The target is Immunity protein 26 from Pseudomonadota.

Target sequence: MKKKKVKLGDIKSGDVVSFECVPGTFGYGVIVSRIMDGHVAELCKYFGPGPEMPPESNLADTFFPPVILDAFSLIEKAVEGDWRIVGHISNYLPDDRVSNIRFRWGVKGKQSTTDIHNHHEKVSDEEAAKWPNASPSGDWDVKNYLKDQGVDPELLGLA

Starting binder sequence: MESDYADISVEEARKYLAILRKFKDAGNFEKFFNLVSDKIFFGLSWVLIDNEDDFSDEEFRLFRAYSYFRFRYLQ

In silico complex, binder last:
Amino acid sequence: MKKKKVKLGDIKSGDVVSFECVPGTFGYGVIVSRIMDGHVAELCKYFGPGPEMPPESNLADTFFPPVILDAFSLIEKAVEGDWRIVGHISNYLPDDRVSNIRFRWGVKGKQSTTDIHNHHEKVSDEEAAKWPNASPSGDWDVKNYLKDQGVDPELLGLA
Amino acid sequence: MESDYADISVEEARKYLAILRKFKDAGNFEKFFNLVSDKIFFGLSWVLIDNEDDFSDEEFRLFRAYSYFRFRYLQ
Repeated sequence: MKKKKVKLGDIKSGDVVSFECVPGTFGYGVIVSRIMDGHVAELCKYFGPGPEMPPESNLADTFFPPVILDAFSLIEKAVEGDWRIVGHISNYLPDDRVSNIRFRWGVKGKQSTTDIHNHHEKVSDEEAAKWPNASPSGDWDVKNYLKDQGVDPELLGLA
Repeated sequence: MESDYADISVEEARKYLAILRKFKDAGNFEKFFNLVSDKIFFGLSWVLIDNEDDFSDEEFRLFRAYSYFRFRYLQ
């Protein structure tokens, strides 16, 4: 039996998600939009001591590119990382770089991209290659993303 | 939501998920991919998100496994 406090369909732009990177150290994300396979989110550079929403100023600096959070395994699921909606930023608006991001999907010779508003466009393989993959991110994928950005989640608890 | 998504009822989604389970058990997600259009896949995804209380955790995990296959292993 799953335990839910927030319905997946109600998650909206400006919602703030928290997740436990390592015991006692939390990361955060800001929901940009909902698209075909999950929720586009900016992952924040701030890490904090609890799941509760931190001051909004702590959430302003984010990693690029945004990721797609897997709708089927993360938020408000009883899964690793304890991902939950902890707050909301009123009047949230992503910057131009995030607003213009696309995510590629499909197979070679038949690729498409999707923007943060779920608008799909057929593209060449060369154009598709410019953009991140539309693969949704689970807990492990986010932690690997952070490592690729220069943050080792396994070392955060030692600081 | 425009023509990029198939209009799929909860009942229809359950039928697709039962078929998907069969292909997973046979180790053949690729055959399900070849039989199920992008429009149907996106419609399934959307109906599961909007109607999550109508689907089990196992159905969600099944669709997640297929979604990862579709986005990661066919590239």

Every gain, loss or lack of effect described here, like every structure, is computed rather than measured.

The first candidate carries F33H, F55I, F71I and R72L. In the binder's fourth helix, Phe71 packs against the target's Met36, Asp37, Trp105 and Ala134 to Pro136, while Arg72 forms a salt bridge with the target's Asp141. The other replaced residues contribute little contact. The predicted loss is large, and no reliable pose emerges. Leucine cannot keep the salt bridge, which may be part of the cause.

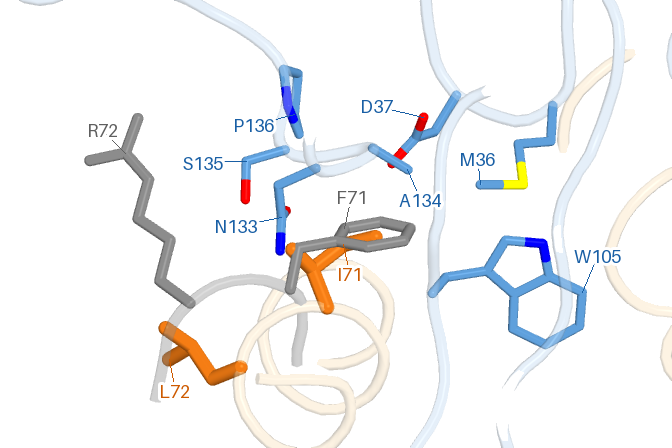
F71I and R72L near the target's Met36, Trp105 and Asn133 to Pro136, with old side chains gray, new ones orange and target residues blue. Throughout, dashed lines are the polar contacts of just the one model drawn; the discussion ignores those that don't recur across predictions.

Again from the starting design come D4M, D57E, Y68W and F71L. Besides Phe71, they replace the binder's Asp4, which rests on the target's His120, and Tyr68, which hydrogen-bonds to the target's Asp70. The set is predicted to be harmful. Met4 adds packing on the target's Trp105, but Trp68 finds no stable contact, and the binder's Arg64 and Arg72 lose their salt bridges, probably outweighing that addition.

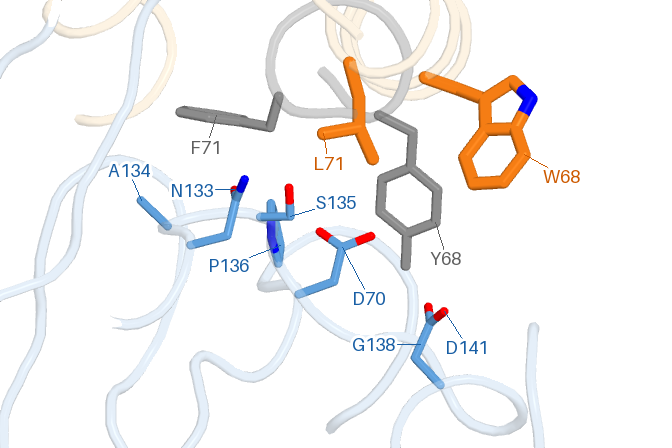
F71L and Y68W beside the target's Asp70, Ser135, Pro136 and Asp141.

The next candidate combines I49M, R70I, F71T and L74N. Ile49, in the binder's third helix, lies against the target's Leu8, Arg34, Ala71 and Phe72. The binder's Arg70 has no lasting partner, and Leu74 only grazes the target's Val107. These changes are predicted to stabilize the complex, giving a new best design so far. Ile70 and Asn74 make backbone hydrogen bonds to the target's Gly106 and Lys108, while Met49 and Thr71 touch less than their predecessors. The smaller threonine may let the helix end settle against this target loop, although no change is tested alone.

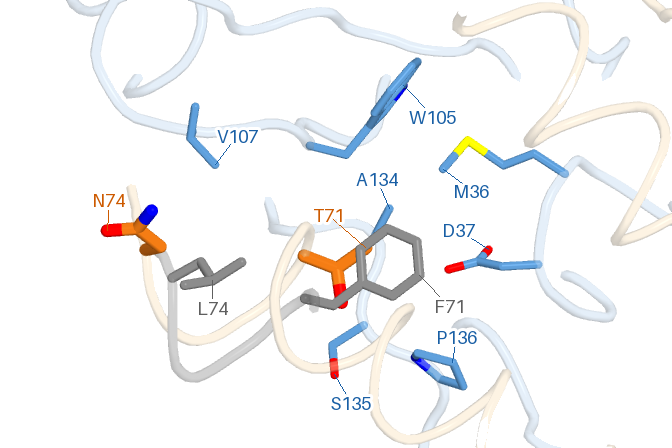
F71T and L74N with the target's Trp105, Val107 and Ala134 to Pro136.

On this new background, W46V, M49W, D50W and N74K are tried. The binder's Trp46, Met49 and Asp50 all meet the target's Arg34, Asp50 through a salt bridge, and Asn74 sits on the target's Val107. The changes are predicted to destabilize the complex severely, leaving no dependable pose. Crowding by the new tryptophans and removal of the charge pair are plausible causes.

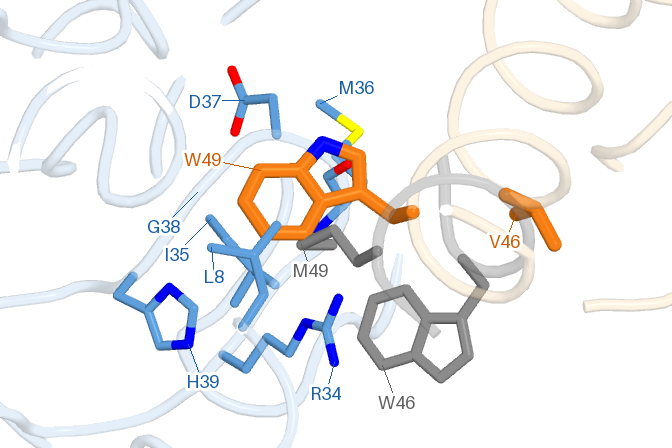
M49W and W46V by the target's Leu8 and Arg34 to His39.

E2N, A26P, M49I and I70R include two reversions. The binder's Met49 touches the target's Leu8 and Arg34, Ile70 bonds to the target's Gly106, and Glu2 and Ala26 have no steady partners. A large predicted loss follows. Ile49 keeps the same neighbors, but Arg70 loses the backbone bond. Proline may also disturb the binder's first helix, so the reversions cannot take all the blame.

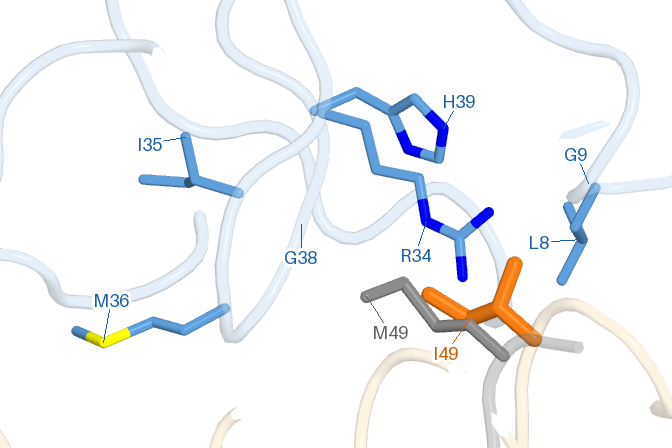
M49I among the target's Leu8, Gly9, Arg34 and Gly38.

Another candidate brings E30W, F41Y, D57I and R64Q. The binder's Asp57 and Arg64 form salt bridges with the target's Lys77 and Asp70, respectively; Phe41 packs on the target's Met36, and Glu30 brushes its Val107. The combination is predicted to be harmful. The new aromatic residues pack on those same neighbors and Gln64 still hydrogen-bonds to Asp70, but both salt bridges disappear, the likeliest cost.

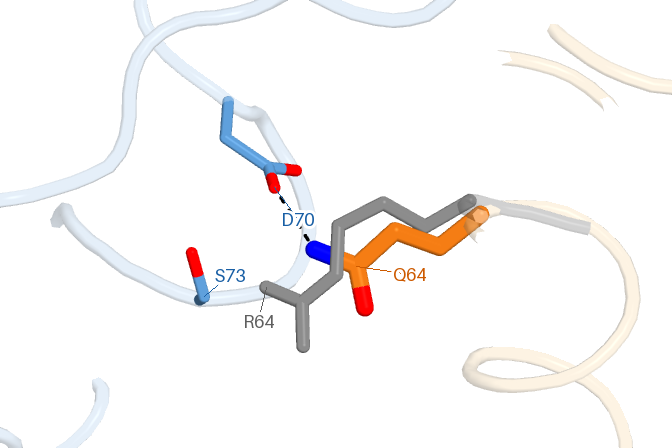
R64Q opposite the target's Asp70 and Ser73.

With E2I, E30Q, M49P and Q75R, the main contacts at stake belong to the binder's Met49 and its terminal Gln75, which touches the target's Arg104 and Gln111. The predicted loss is severe, and the binder cannot be placed with confidence. Proline lacks the backbone NH that a helix uses, and Arg75 may be repelled by the target's Arg104.

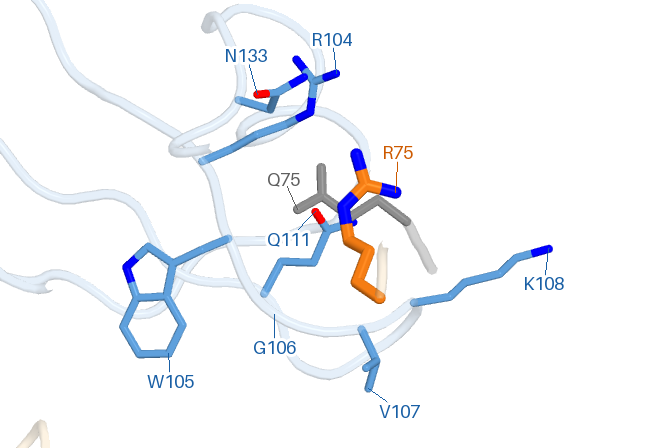
Q75R, laid onto the earlier design's pose, near the target's Arg104, Gln111 and Asn133.

F60L, F69Y, I70S and N74D alter the binder's fourth helix and tail. Phe60 packs on the target's Phe72, while Phe69, Ile70 and Asn74 line the target's Gly106 to Lys108. The changes are predicted to destabilize the complex greatly. Leu60 and Ser70 preserve their contacts, but Tyr69 loses its own and Asp74 barely reaches the target. Looser packing around the target's Val107 is a likely contributor.

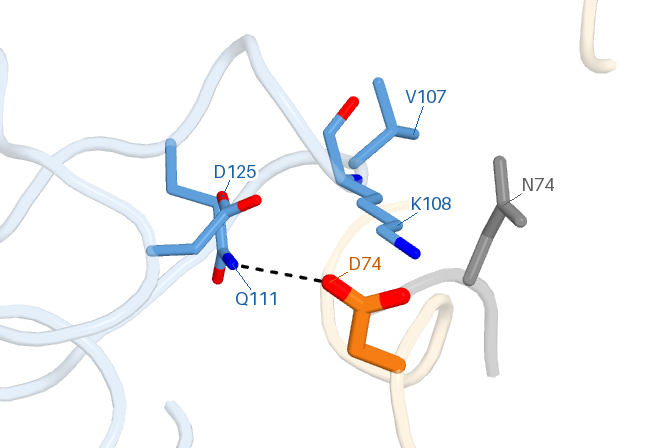
N74D alongside the target's Val107, Lys108 and Gln111.

Next come D4P, K22E, D38P and W46N. The binder's Asp4 and Asp38 rest on the target's His120 and Trp105, respectively, Trp46 covers the target's Arg34, Ile35 and Asn118, and Lys22 has no steady contact. The result is a predicted gain, and all four changes carry forward. Pro4 packs on the target's Asn118 and His119, Pro38 on its Trp105 and His120, and Asn46 hydrogen-bonds to its Arg34. The binder's Met49 now also reaches the target's Gly38 and His39. Proline rings may suit these aromatic surfaces better than charged aspartates do.

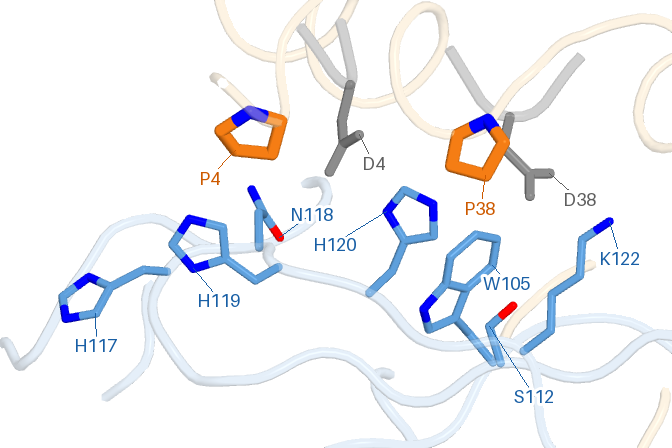
D38P and D4P against the target's Trp105 and Asn118 to His120.

Y5I, E30M and M49D follow. The binder's Tyr5 hydrogen-bonds to the target's Asn118, Glu30 is peripheral, and Met49 nestles among the target's Leu8, Arg34 and Asp37 to His39. This candidate is predicted to be very harmful and yields no reliable pose. Burying a carboxylate beside the target's Leu8 and Asp37 would probably be costly, and isoleucine cannot reproduce tyrosine's hydroxyl bond.

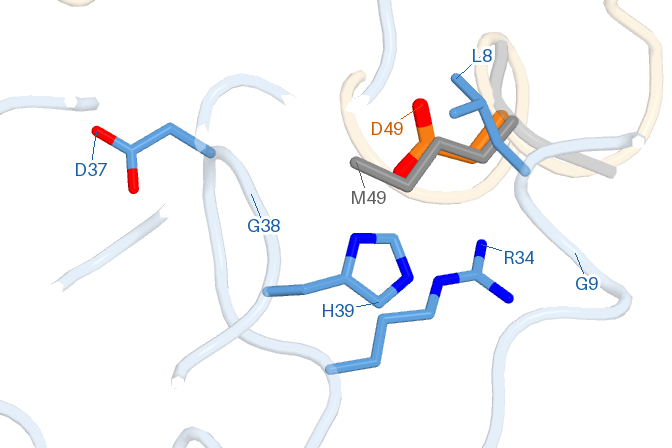
M49D surrounded by the target's Leu8, Arg34, Asp37 and His39.

Now consider N34D, R61E and F63L. Asn34, in the binder's second helix, hydrogen-bonds to the target's Lys110; Arg61 skims the target's Phe72, and Phe63 lies on its Asp37. Together the changes are predicted to be helpful, and this becomes the best design so far. Asp34 and the binder's unchanged Glu30 both form salt bridges with Lys110, while Leu63 packs on Phe72. Better charge matching is a reasonable explanation, though the new packing may share the credit.

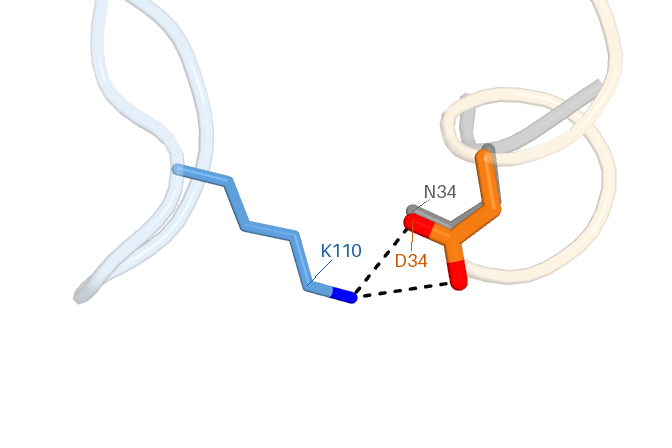
N34D facing the target's Lys110.

The following candidate has K24E, S45Q, F60K and I70V. The binder's Ser45 hydrogen-bonds to the backbone of the target's Met36, Phe60 and Ile70 meet the target's Phe72 and Gly106, and Lys24 has no steady partner. A heavy loss is predicted, with no trustworthy pose. Glutamine may be too long for the serine's space, and lysine replaces an aromatic contact with a charge.

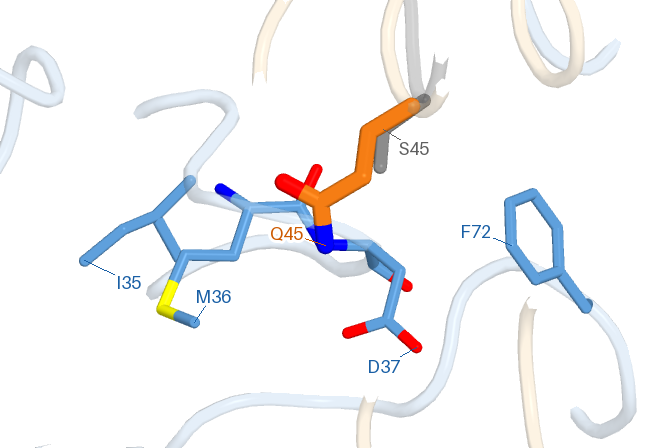
S45Q, laid onto the earlier design's pose, near the target's Met36, Asp37 and Phe72.

E2P, P4Y, F42W and E52Y replace residues at both ends of the interface. The binder's Glu2 and Pro4 lie by the target's His119, and Phe42 packs on its Met36, Trp105, Asn118 and His120. Glu52 bonds to the target's Leu8 backbone and pairs with its Lys77. The changes are predicted to destabilize the complex strongly. Tyr4 adds contact with His120, but Trp42 leaves Asn118 and His120, and Tyr52 loses the glutamate's polar bonds. Larger rings apparently cannot make up for the lost fit.

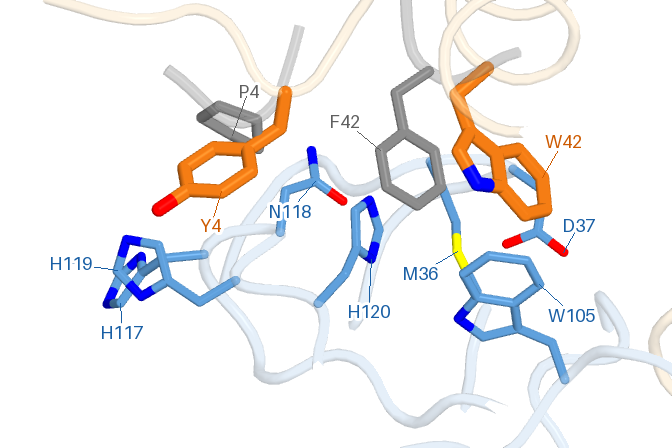
F42W and P4Y with the target's Met36, Trp105 and Asn118 to His120.

D50K, F60R and T71S act on the binder's salt bridge to the target's Arg34, its packing on the target's Phe72, and its contact with the target's Ala134 and Ser135. The predicted loss is large. Arg60 gains a salt bridge to the target's Glu76, and Ser71 hydrogen-bonds to Ser135 but leaves Ala134. Lys50 has no stable partner, which suggests that a positive charge is poorly suited beside Arg34.

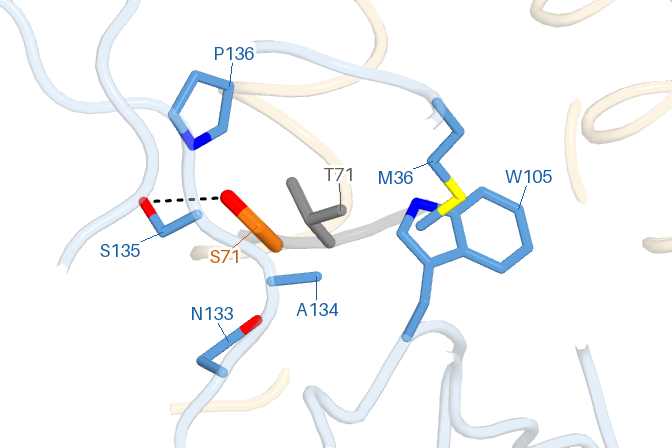
T71S near the target's Asn133, Ala134 and Ser135.

In E30R, M49L, N74L and Q75R, the binder's Glu30 starts out paired with the target's Lys110, and Met49 spans the target's Leu8, Arg34, Asp37, Gly38, Ala71 and Phe72. Asn74 and Gln75 touch the target's Val107 and Asn133. This set is predicted to be highly harmful. Leu74 packs more widely, but Leu49 no longer reaches Asp37, Gly38 or Ala71. Arg30 gives up the salt bridge and Arg75 approaches the target's Arg104, so charge mismatch probably contributes.

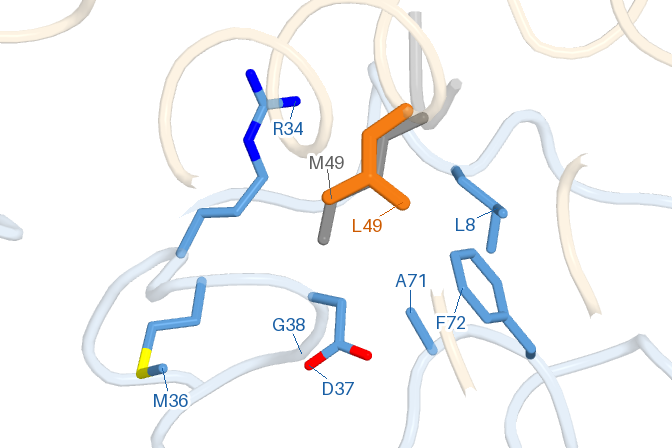
M49L amid the target's Leu8, Arg34, Gly38, Ala71 and Phe72.

P38S, F41K, F42N and T71N introduce polar side chains where the binder's Pro38, Phe41 and Phe42 cover the target's Met36, Trp105 and His120, and where Thr71 meets its Ala134 and Ser135. The outcome is a large predicted loss. Ser38 and Asn71 keep their neighbors, Lys41 pairs with the target's Asp37, and Asn42 hydrogen-bonds to its Asn118 and His120. Yet neither Lys41 nor Asn42 packs on Met36, and the new bonds seem not to repay that hydrophobic contact.

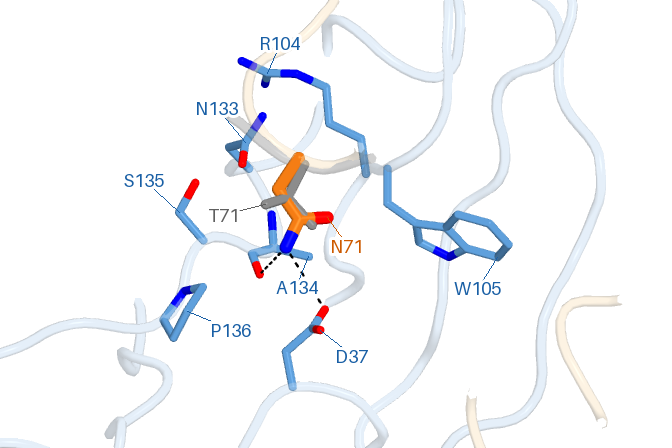
T71N beside the target's Trp105 and Asn133 to Pro136.

L44I, S45A and V47I are conservative changes in the binder's third helix, where only Ser45 of the three steadily touches the target, at Met36 and Asp37. They are predicted to be harmless, with no clear gain, and are not kept. Ala45 still packs on Asp37 without the hydrogen bond to Met36, suggesting that small size matters more here than the hydroxyl.

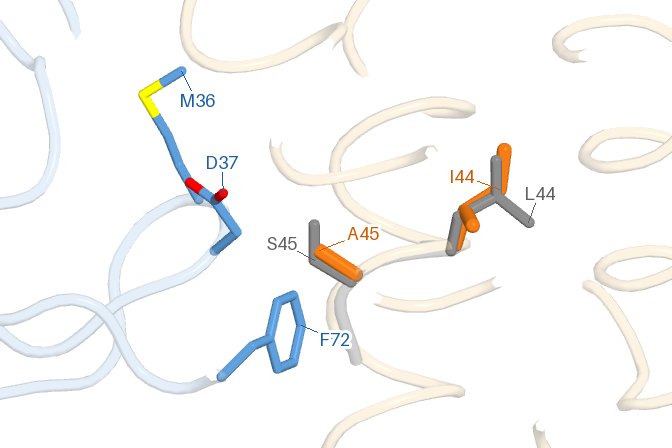
S45A and L44I near the target's Met36, Asp37 and Phe72.

The best design overall carries D4P, K22E, N34D, D38P, W46N, I49M, R61E, F63L, R70I, F71T and L74N. It is predicted to form a far more stable complex than the starting design, with a confidently modelled interface.

Final binder sequence: MESPYADISVEEARKYLAILREFKDAGNFEKFFDLVSPKIFFGLSNVLMDNEDDFSDEEFELLRAYSYFITRYNQ

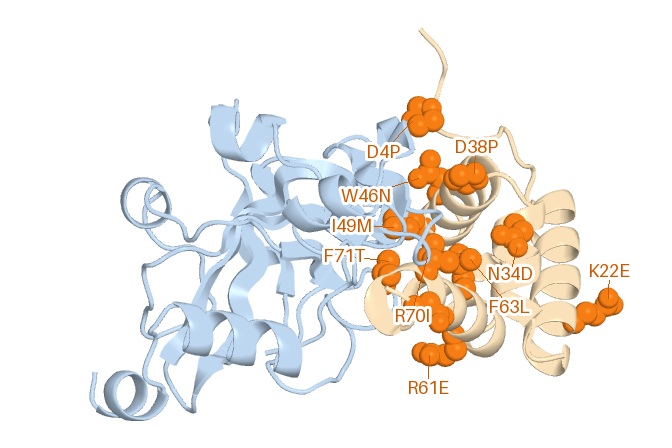
The whole final complex, with the target pale blue, the binder pale orange and side chains that differ from the start as orange spheres.

Since changes came in groups, preferences at single positions remain inferences. The predictions favor a hydrophobic center, with the binder's Phe41 and Phe42 on the target's Met36, and Pro38 and Pro4 against the target's Trp105 and Asn118 to His120. They favor a small side chain at binder position 45, flexible Met49 between the target's Leu8 and Gly38, and Phe60 and Leu63 on the target's Phe72. Near the binder's end, Phe69, Ile70 and Asn74 follow the target's loop around Val107, with compact Thr71 against the target's Ala134 and Ser135.

Around this center, the predictions favor complementary charges: the binder's Glu30 and Asp34 for the target's Lys110, Asp50 for its Arg34, Glu52 for its Lys77, Arg64 for its Asp70, and Arg72 for its Asp141. They disfavor positive charges beside the target's Arg34, Arg104 or Lys110, polar replacements for the central phenylalanines, and tryptophan, proline or aspartate at binder position 49.